The surface covered by this binder was a mostly nonpolar patch formed by two helical stretches of the target and a neighboring loop, with polar and charged side chains along its rim. The target was an antitoxin Xre/MbcA/ParS toxin-binding domain-containing protein from Paraburkholderia, possibly just one domain of it.

Target sequence: MNSTTDELMSLVADHTIATALWGCLKSDAIRWLYSEVPMLDNQRPIDPLTSSEGTQRVKWILVSSPWW

The starting design, a 93-residue minibinder: MSKEEKEMAKKFILTILEFILDLIENIIEKLKESDDPEEREKLYKQLEKLFKLFEKRAGQMDPFLDGPPNPELPRYLRRFANLREEAERVYNQ

A model of the two together, with the target as the first chain:
Amino acid sequence: MNSTTDELMSLVADHTIATALWGCLKSDAIRWLYSEVPMLDNQRPIDPLTSSEGTQRVKWILVSSPWW
Amino acid sequence: MSKEEKEMAKKFILTILEFILDLIENIIEKLKESDDPEEREKLYKQLEKLFKLFEKRAGQMDPFLDGPPNPELPRYLRRFANLREEAERVYNQ
């Protein structure tokens, strides 16, 4: 586990979300968490991740995006 | 690919499979509550996209199946099959 995944796990309570963020975005994951994302109505992903519905929206983005 | 990289890739794919299953469940619940034909068709098209994604991502596990048994994958496959059947039942009601 590298320093980015350690930092992600400190920012995101659900460690399965942190795993997916690293897998999709690697070193950009933390920047993305604090960036306004149009698919989230310009919210920063760190904010919707505090709710069940917001988490489902983030999951949709992660599974459907080309992230390799 | 190193042993560590293979394990991380397996963990990632399994996490994505679980997320897809969670999304399918959520959409099926919305479908159960909808009487609007246009909304029901849109929801089912989203389900079809997720079904294809699940199959694609599950196939990506094939290179990693020569290692120790992974108990999560058979469980996810069963859950997927059950959800697919439920989606068809709910859509046709």
């Amino acid at each position: 586990m590298n320093s980015t995944t350690d930092e992600l796990m400190s920012l995101v309570a659900d460690h399965t979300i942190a795993t997916a963020l690293w897998g999709c975005l690697k070193s950009d994951a933390i920047r993305w968490l604090y960036s306004e994302v149009p698919m989230l109505d310009n919210q920063r992903p760190i904010d919707p991740l505090t709710s069940s519905e917001g988490t489902q929206r983030v999951k949709w983005i992660l599974v459907s995006s080309p992230w390799w | 690919m190193s042993k560590e990289e293979k394990e991380m890739a397996k963990k990632f794919i399994l996490t994505i499979l679980e997320f897809i299953l969670d999304l399918i469940e959520n959409i099926i619940e919305k479908l159960k509550e909808s009487d609007d034909p246009e909304e029901r068709e849109k929801l089912y098209k989203q389900l079809e996209k997720l079904f294809k994604l699940f199959e694609k991502r599950a196939g990506q596990m094939d290179p990693f199946l020569d290692g120790p048994p992974n108990p999560e994958l058979p469980r996810y496959l069963r859950r997927f099959a059950n959800l697919r059947e439920e989606a068809e039942r709910v859509y046709n009601q």

Every structure and outcome here was predicted by computer, and none came from an assay. The binder met the target with its first two helices. Each design was built from the baseline, meaning the best sequence so far, and compared with it. All changes were to the binder.

The first design was M8W+F12Y+L23F, all in helix 1. M8 had rested on target W22, F12 on target A20, G23 and C24, and L23 on target Q56, K59, W60 and V63. This variant was expected to bind less tightly than the baseline. Y12 added target W68, but W8 only grazed the target and F23 lost target Q56. The binder's D22 also lost its salt bridge to target K59. The larger side chains may have unsettled the helix, though none could be blamed individually.

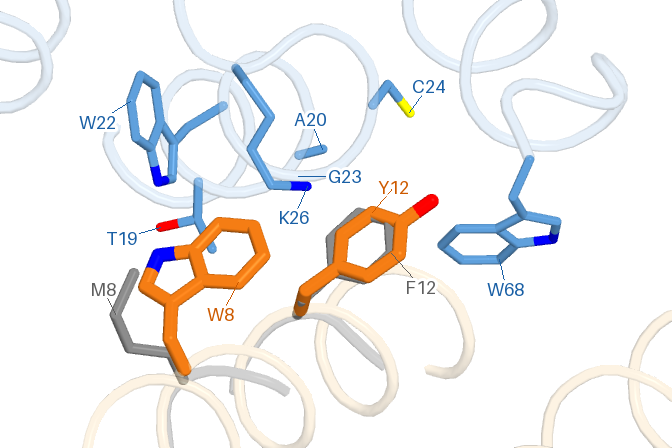
F12Y and M8W near target T19, A20, W22, G23, C24 and W68, with old side chains in gray, new ones in orange and target residues in blue. In every panel, a dashed line is a polar contact in that particular model; the description keeps to bonds found in a majority of the models.

F19E replaced a helix 1 ring that lay against target T16, I17, A20, K59 and V63. When evaluated, this binder was predicted to bind far more weakly. No reliable bound arrangement emerged. Glutamate probably failed to fill the space while bringing a charge into largely nonpolar surroundings, even with a lysine nearby.

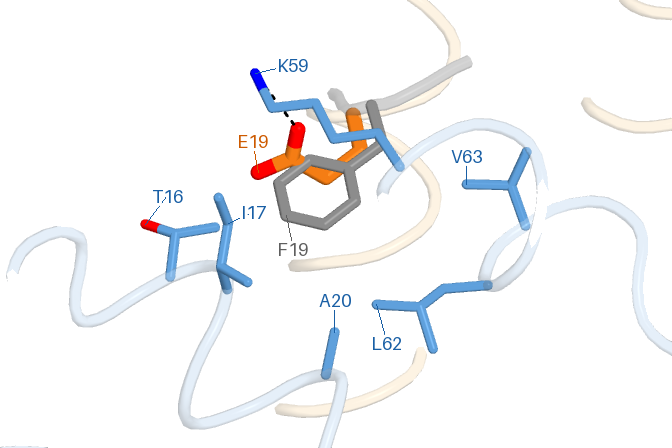
F19E among target T16, I17, A20, K59, L62 and V63.

T15Q+L53F+R57E involved both helices. T15 had touched target T16, L53 had leaned on target V63, and R57 had brushed target V63 and S65. Swapping these in made a far weaker binder in the prediction. The model could not place it with confidence, leaving no contacts to explain the loss.

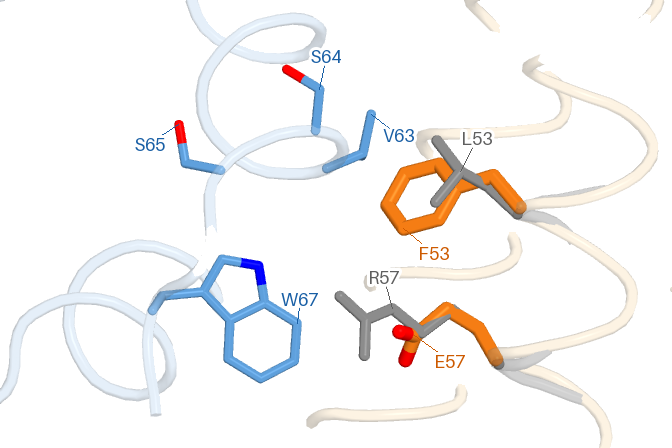
L53F and R57E near target V63, S64, S65 and W67, with the variant laid onto the earlier design's pose.

M8E put an acid in place of the methionine lying on target W22. Predicted binding under this change improved, and it became the baseline. E8 formed a hydrogen bond to that tryptophan. A carboxylate can accept a hydrogen bond from the indole NH, which probably suited this end of the interface better than nonpolar contact alone.

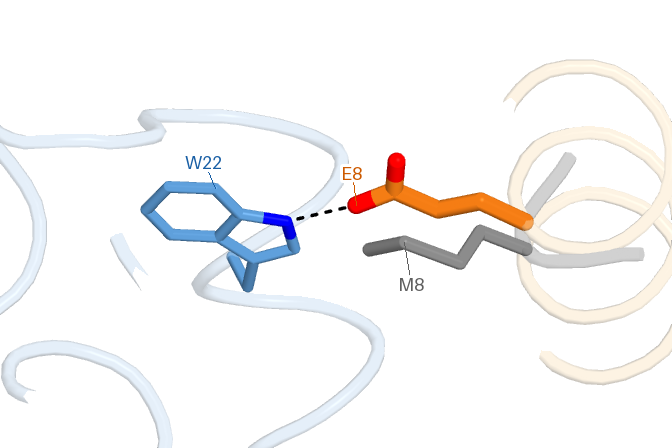
M8E beside target W22.

L53Y enlarged the helix 2 leucine that touched target V63. When the binder took on this change, modelled binding stayed about the same, so the baseline stood. Y53 reached target S64 as well as V63, while contact with target W68 passed from the binder's F12 to its K56. The gains and losses may have cancelled.

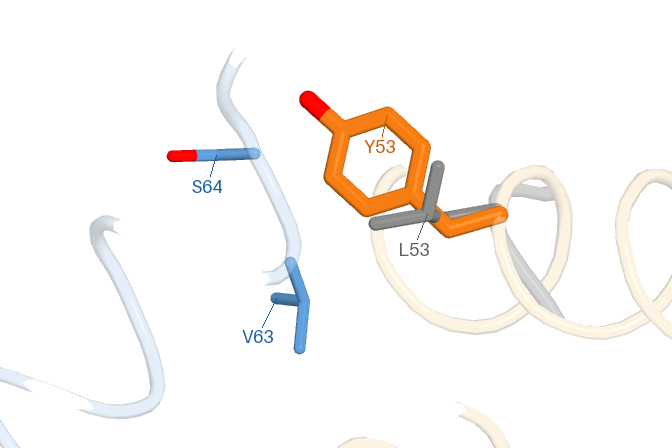
L53Y beside target V63 and S64.

In F19Y+I27L+Q46N, the residues replaced were F19, in its hollow between target T16, I17, A20, K59 and V63, then I27, which skimmed target W60, and Q46, which rested on it. The binder carrying these changes fell far below the baseline in predicted binding. Y19 hydrogen-bonded to target T16 and to the backbone of T16 and I17, but lost target V63. The other two positions kept their contacts. Accommodating the hydroxyl may have displaced the ring, although tyrosine was not tested alone.

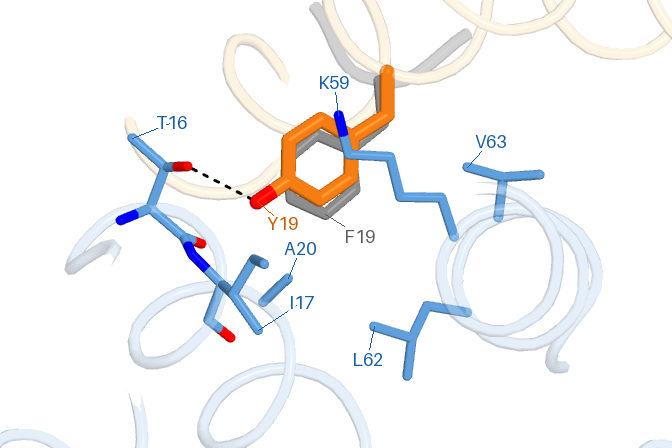
F19Y among target T16, I17, A20, K59, L62 and V63.

L53F, this time by itself, replaced the leucine next to target V63. The variant was expected to bind about as well as the baseline and was not kept. Like tyrosine, F53 touched target V63 and S64, so the position apparently had room for a ring without profiting from one. This suggested that the earlier failure of T15Q+L53F+R57E involved T15Q, R57E or the combination.

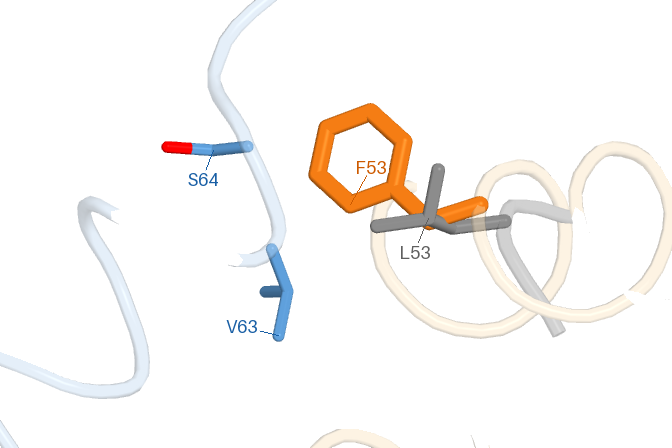
L53F beside target V63 and S64.

F19T put a small, branched side chain where phenylalanine had spanned target T16, I17, A20, K59 and V63. On evaluation, its computed binding was far weaker. T19 of the binder reached only target K59 and V63. The binder's T15 picked up nearby contacts, but its K11 and F12 each lost one. Threonine was probably too short to bridge the two target helices.

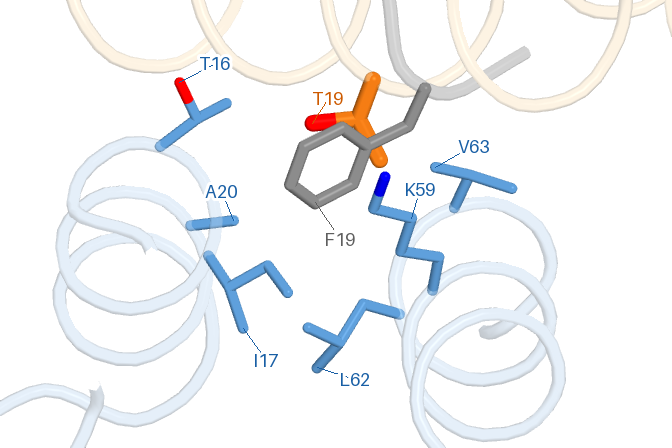
F19T among target T16, I17, A20, K59, L62 and V63.

L23V shortened the leucine seated among target Q56, K59, W60 and V63. With valine swapped in, the binder ended up far weaker in the model. V23 kept only target K59 and W60, and the binder's I16 also came away from target V63. Valine is nonpolar too, so the likely problem was its shorter reach, perhaps compounded by its poorer fit to a helix.

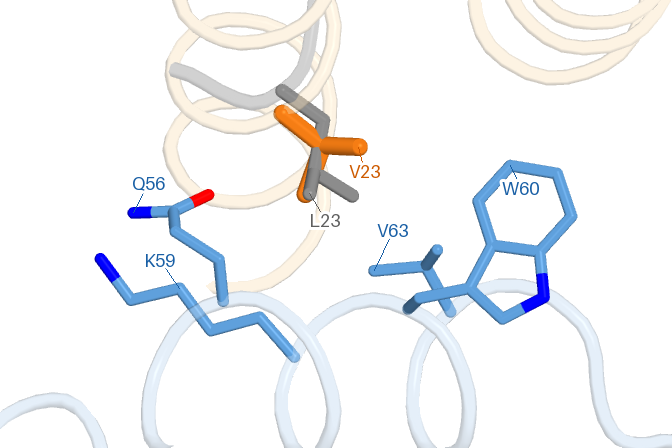
L23V among target Q56, K59, W60 and V63.

F19E was then tried on the baseline containing E8, again replacing the ring that touched target T16, I17, A20, K59 and V63. Predicted binding was severely impaired, and again no dependable complex formed. The hydrogen bond available at position 8 evidently could not make up for a charge in this hollow.

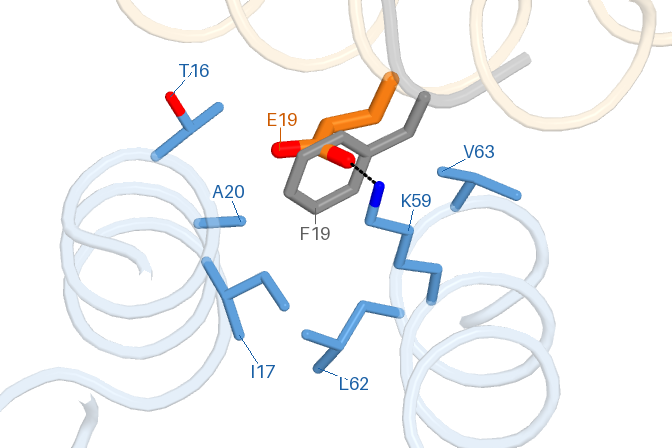
F19E with target T16, I17, A20, K59, L62 and V63 around it.

T15V+K32R+R79Q changed the threonine touching target T16, along with K32 in helix 1 and R79 in helix 3, neither of which had a steady target contact. The result was a predicted improvement in binding, and all three changes entered the baseline. V15 lay against target T16 and T19, and the binder's D22 gained a hydrogen bond to target Q56. R32 and Q79 remained out of steady contact. Replacing a hydroxyl with a methyl group plausibly improved the packing, but the gain belonged to the set as a whole.

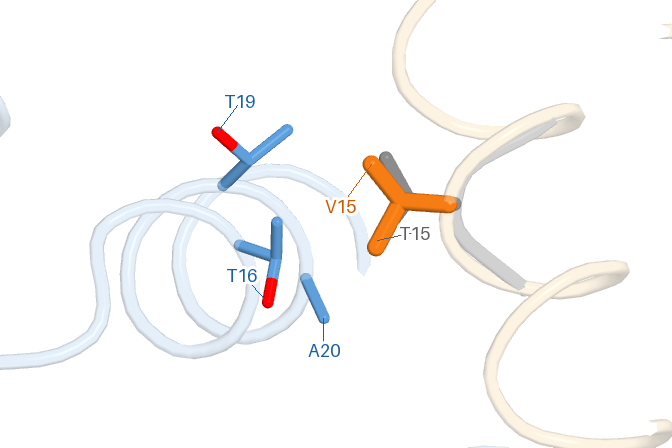
T15V beside target T16, T19 and A20.

I16M altered a helix 1 residue in contact with target V63 and W68. This binder roughly matched the baseline in computed binding and did not replace it. M16 kept target V63 and traded W68 for C24. One nonpolar contact seemed to serve about as well as another here.

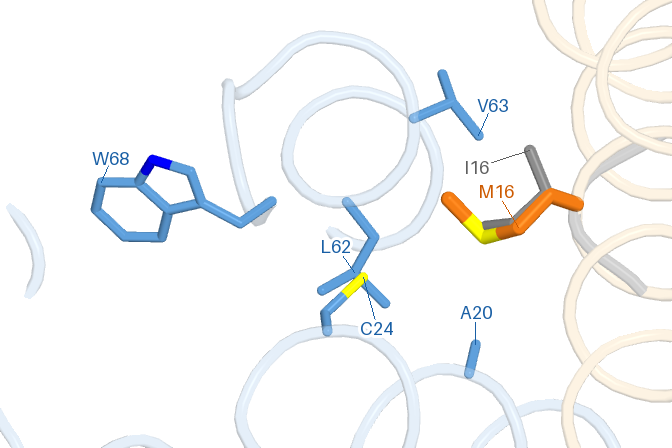
I16M among target A20, C24, L62, V63 and W68.

D22R reversed the charge of the aspartate that held a salt bridge to target K59 and a hydrogen bond to target Q56. The variant was expected to bind less tightly. R22 found no lasting partner. The binder's N26 also left target Q56, and its K30 lost a salt bridge to target E53. A positive charge facing the target's lysine probably loosened this whole polar rim.

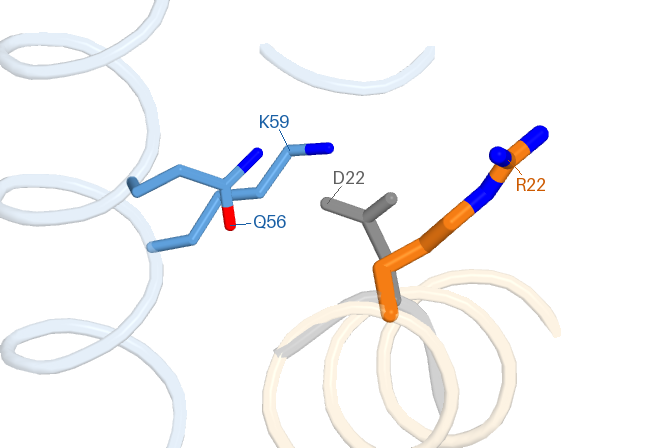
D22R near target Q56 and K59.

L50A+R57Y+E72R changed two helix 2 residues, L50 on target W60 and R57 on target W68, plus E72 in helix 3, which had no regular contact. The evaluation predicted weaker binding. A50 scarcely reached target W60, and the binder's L23 lost target V63. Y57 hydrogen-bonded to the backbone of target V63 instead of touching W68, while R72 stayed away. Uncovering the target's W60 was a plausible cost, though it was not isolated.

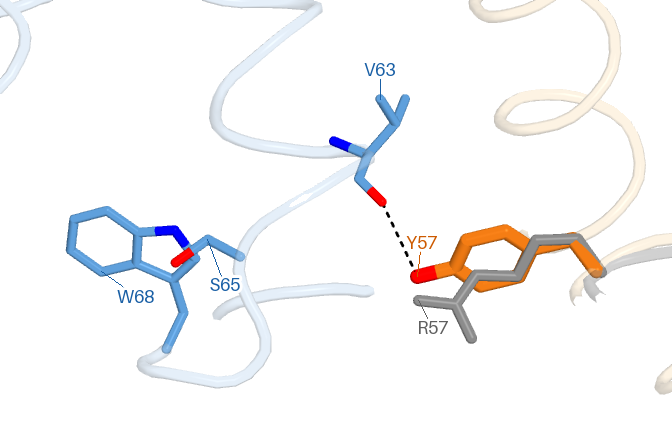
R57Y near target V63, S65 and W68.

I16L+E18D+K49I replaced I16, which touched target V63 and W68, E18, which grazed target T16, and K49, which lay on target W60. With these swapped in, the binder was predicted to bind much like the baseline, which was retained. L16 kept only target V63, D18 lost contact, and I49 just brushed target W60. The binder's L23 lost target V63, while its R57 gained a hydrogen bond to that residue's backbone. These shifts were apparently minor or offset one another.

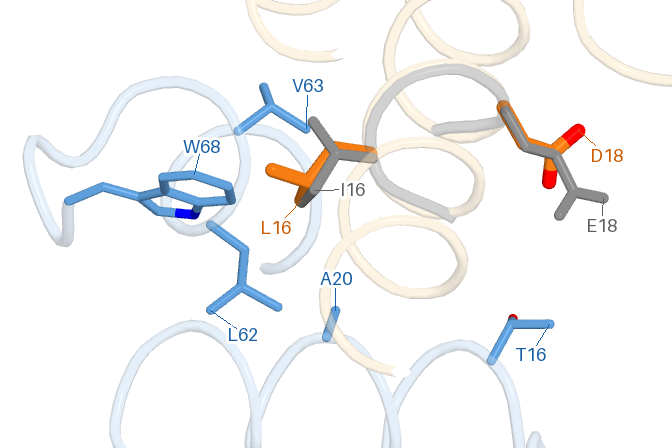
I16L and E18D near target T16, A20, L62, V63 and W68.

I20M+L23A+R57H changed I20 on target V63, L23 among target Q56, K59, W60 and V63, and R57 on target W68. Modelled binding under these changes was greatly impaired. M20 and H57 kept the old partners, but A23 reached only target W60. The binder's I16 lost target V63, and its D22 and N26 lost target Q56. The resemblance to L23V made the shortened side chain at 23 the leading suspect.

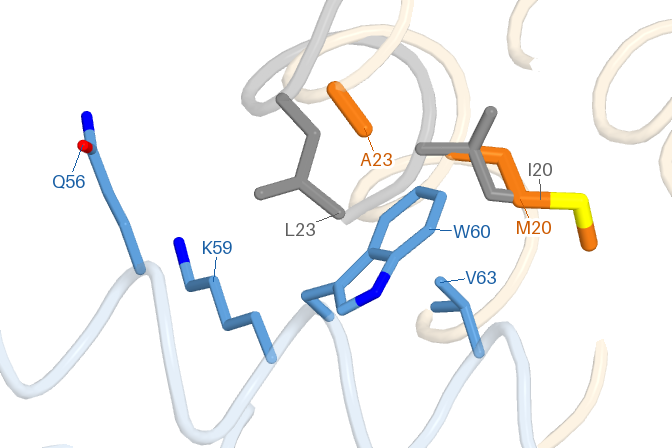
L23A and I20M among target Q56, K59, W60 and V63.

In F12M+N26T+L53I, F12 had covered target A20, G23, C24 and W68, N26 had touched target Q56, and L53 had met target V63 and S64. Taking on this set brought a large predicted loss of binding. M12 kept only target G23 and W68, and I53 only target S64. T26 hydrogen-bonded to target Q56, but the binder's K30 lost its salt bridge. A flat ring covers small residues such as alanine and glycine well, so losing F12 may have mattered, though the other changes could have contributed.

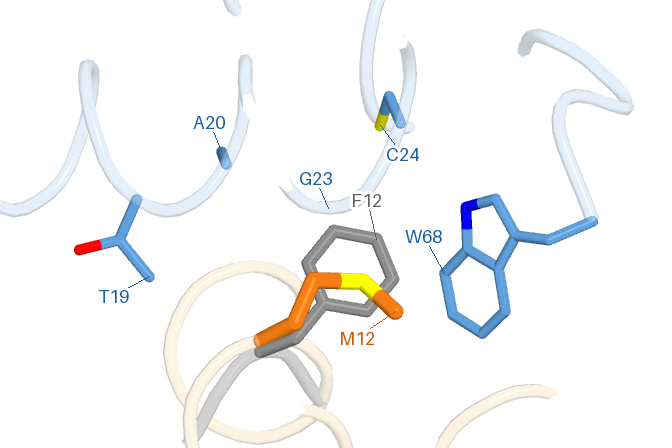
F12M near target T19, A20, G23, C24 and W68.

K11L+V15N+D22W replaced K11 on target T19, V15 on target T16 and T19, and D22, the polar partner of target Q56 and K59. This binder fell far short of the baseline in the prediction. L11 lost contact, N15 touched the target only lightly, and W22 of the binder lay against target Q56 and K59 without the former polar bonds. The binder's K30 gained a hydrogen bond to target Q56, but its F12 and N26 each lost a contact. Poorer packing and the missing salt bridge may both have counted.

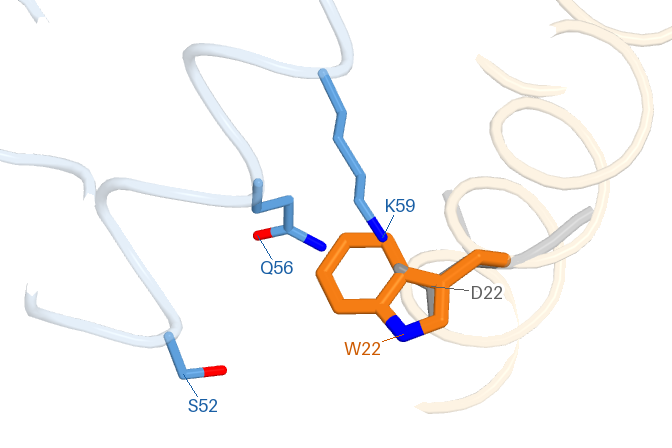
D22W near target S52, Q56 and K59.

The best design overall carried M8E+T15V+K32R+R79Q. It was predicted to bind far better than the starting design, with a confidently modelled interface.

Final sequence: MSKEEKEEAKKFILVILEFILDLIENIIEKLRESDDPEEREKLYKQLEKLFKLFEKRAGQMDPFLDGPPNPELPRYLRQFANLREEAERVYNQ

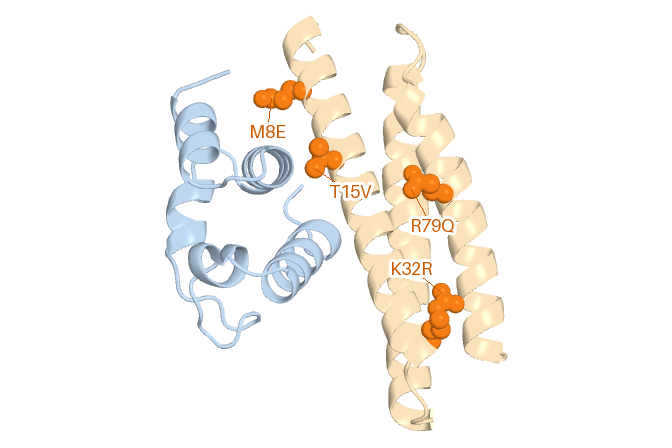
The whole final complex, with the target in pale blue, the binder in pale orange and the side chains that differ from the start as orange spheres.

For this target, the predictions favored a nonpolar core on binder helix 1. Its clearest requirements were phenylalanine at 19, bridging the target's A20 and V63, and leucine at 23, reaching target W60 and V63. Phenylalanine at 12, valine at 15 and leucine at 50 also looked worth keeping, though that evidence came from combined changes. Binder position 16 tolerated methionine or leucine, and position 53 accepted an aromatic ring, all without predicted gain.

Around that core, the predictions favored acids with specific partners: glutamate at 8 for target W22, and aspartate at 22 for target K59 and Q56. They disfavored a small or charged residue at 19, a shorter side chain at 23 and a positive charge at 22. New hydrogen bonds did not rescue designs that gave up core packing.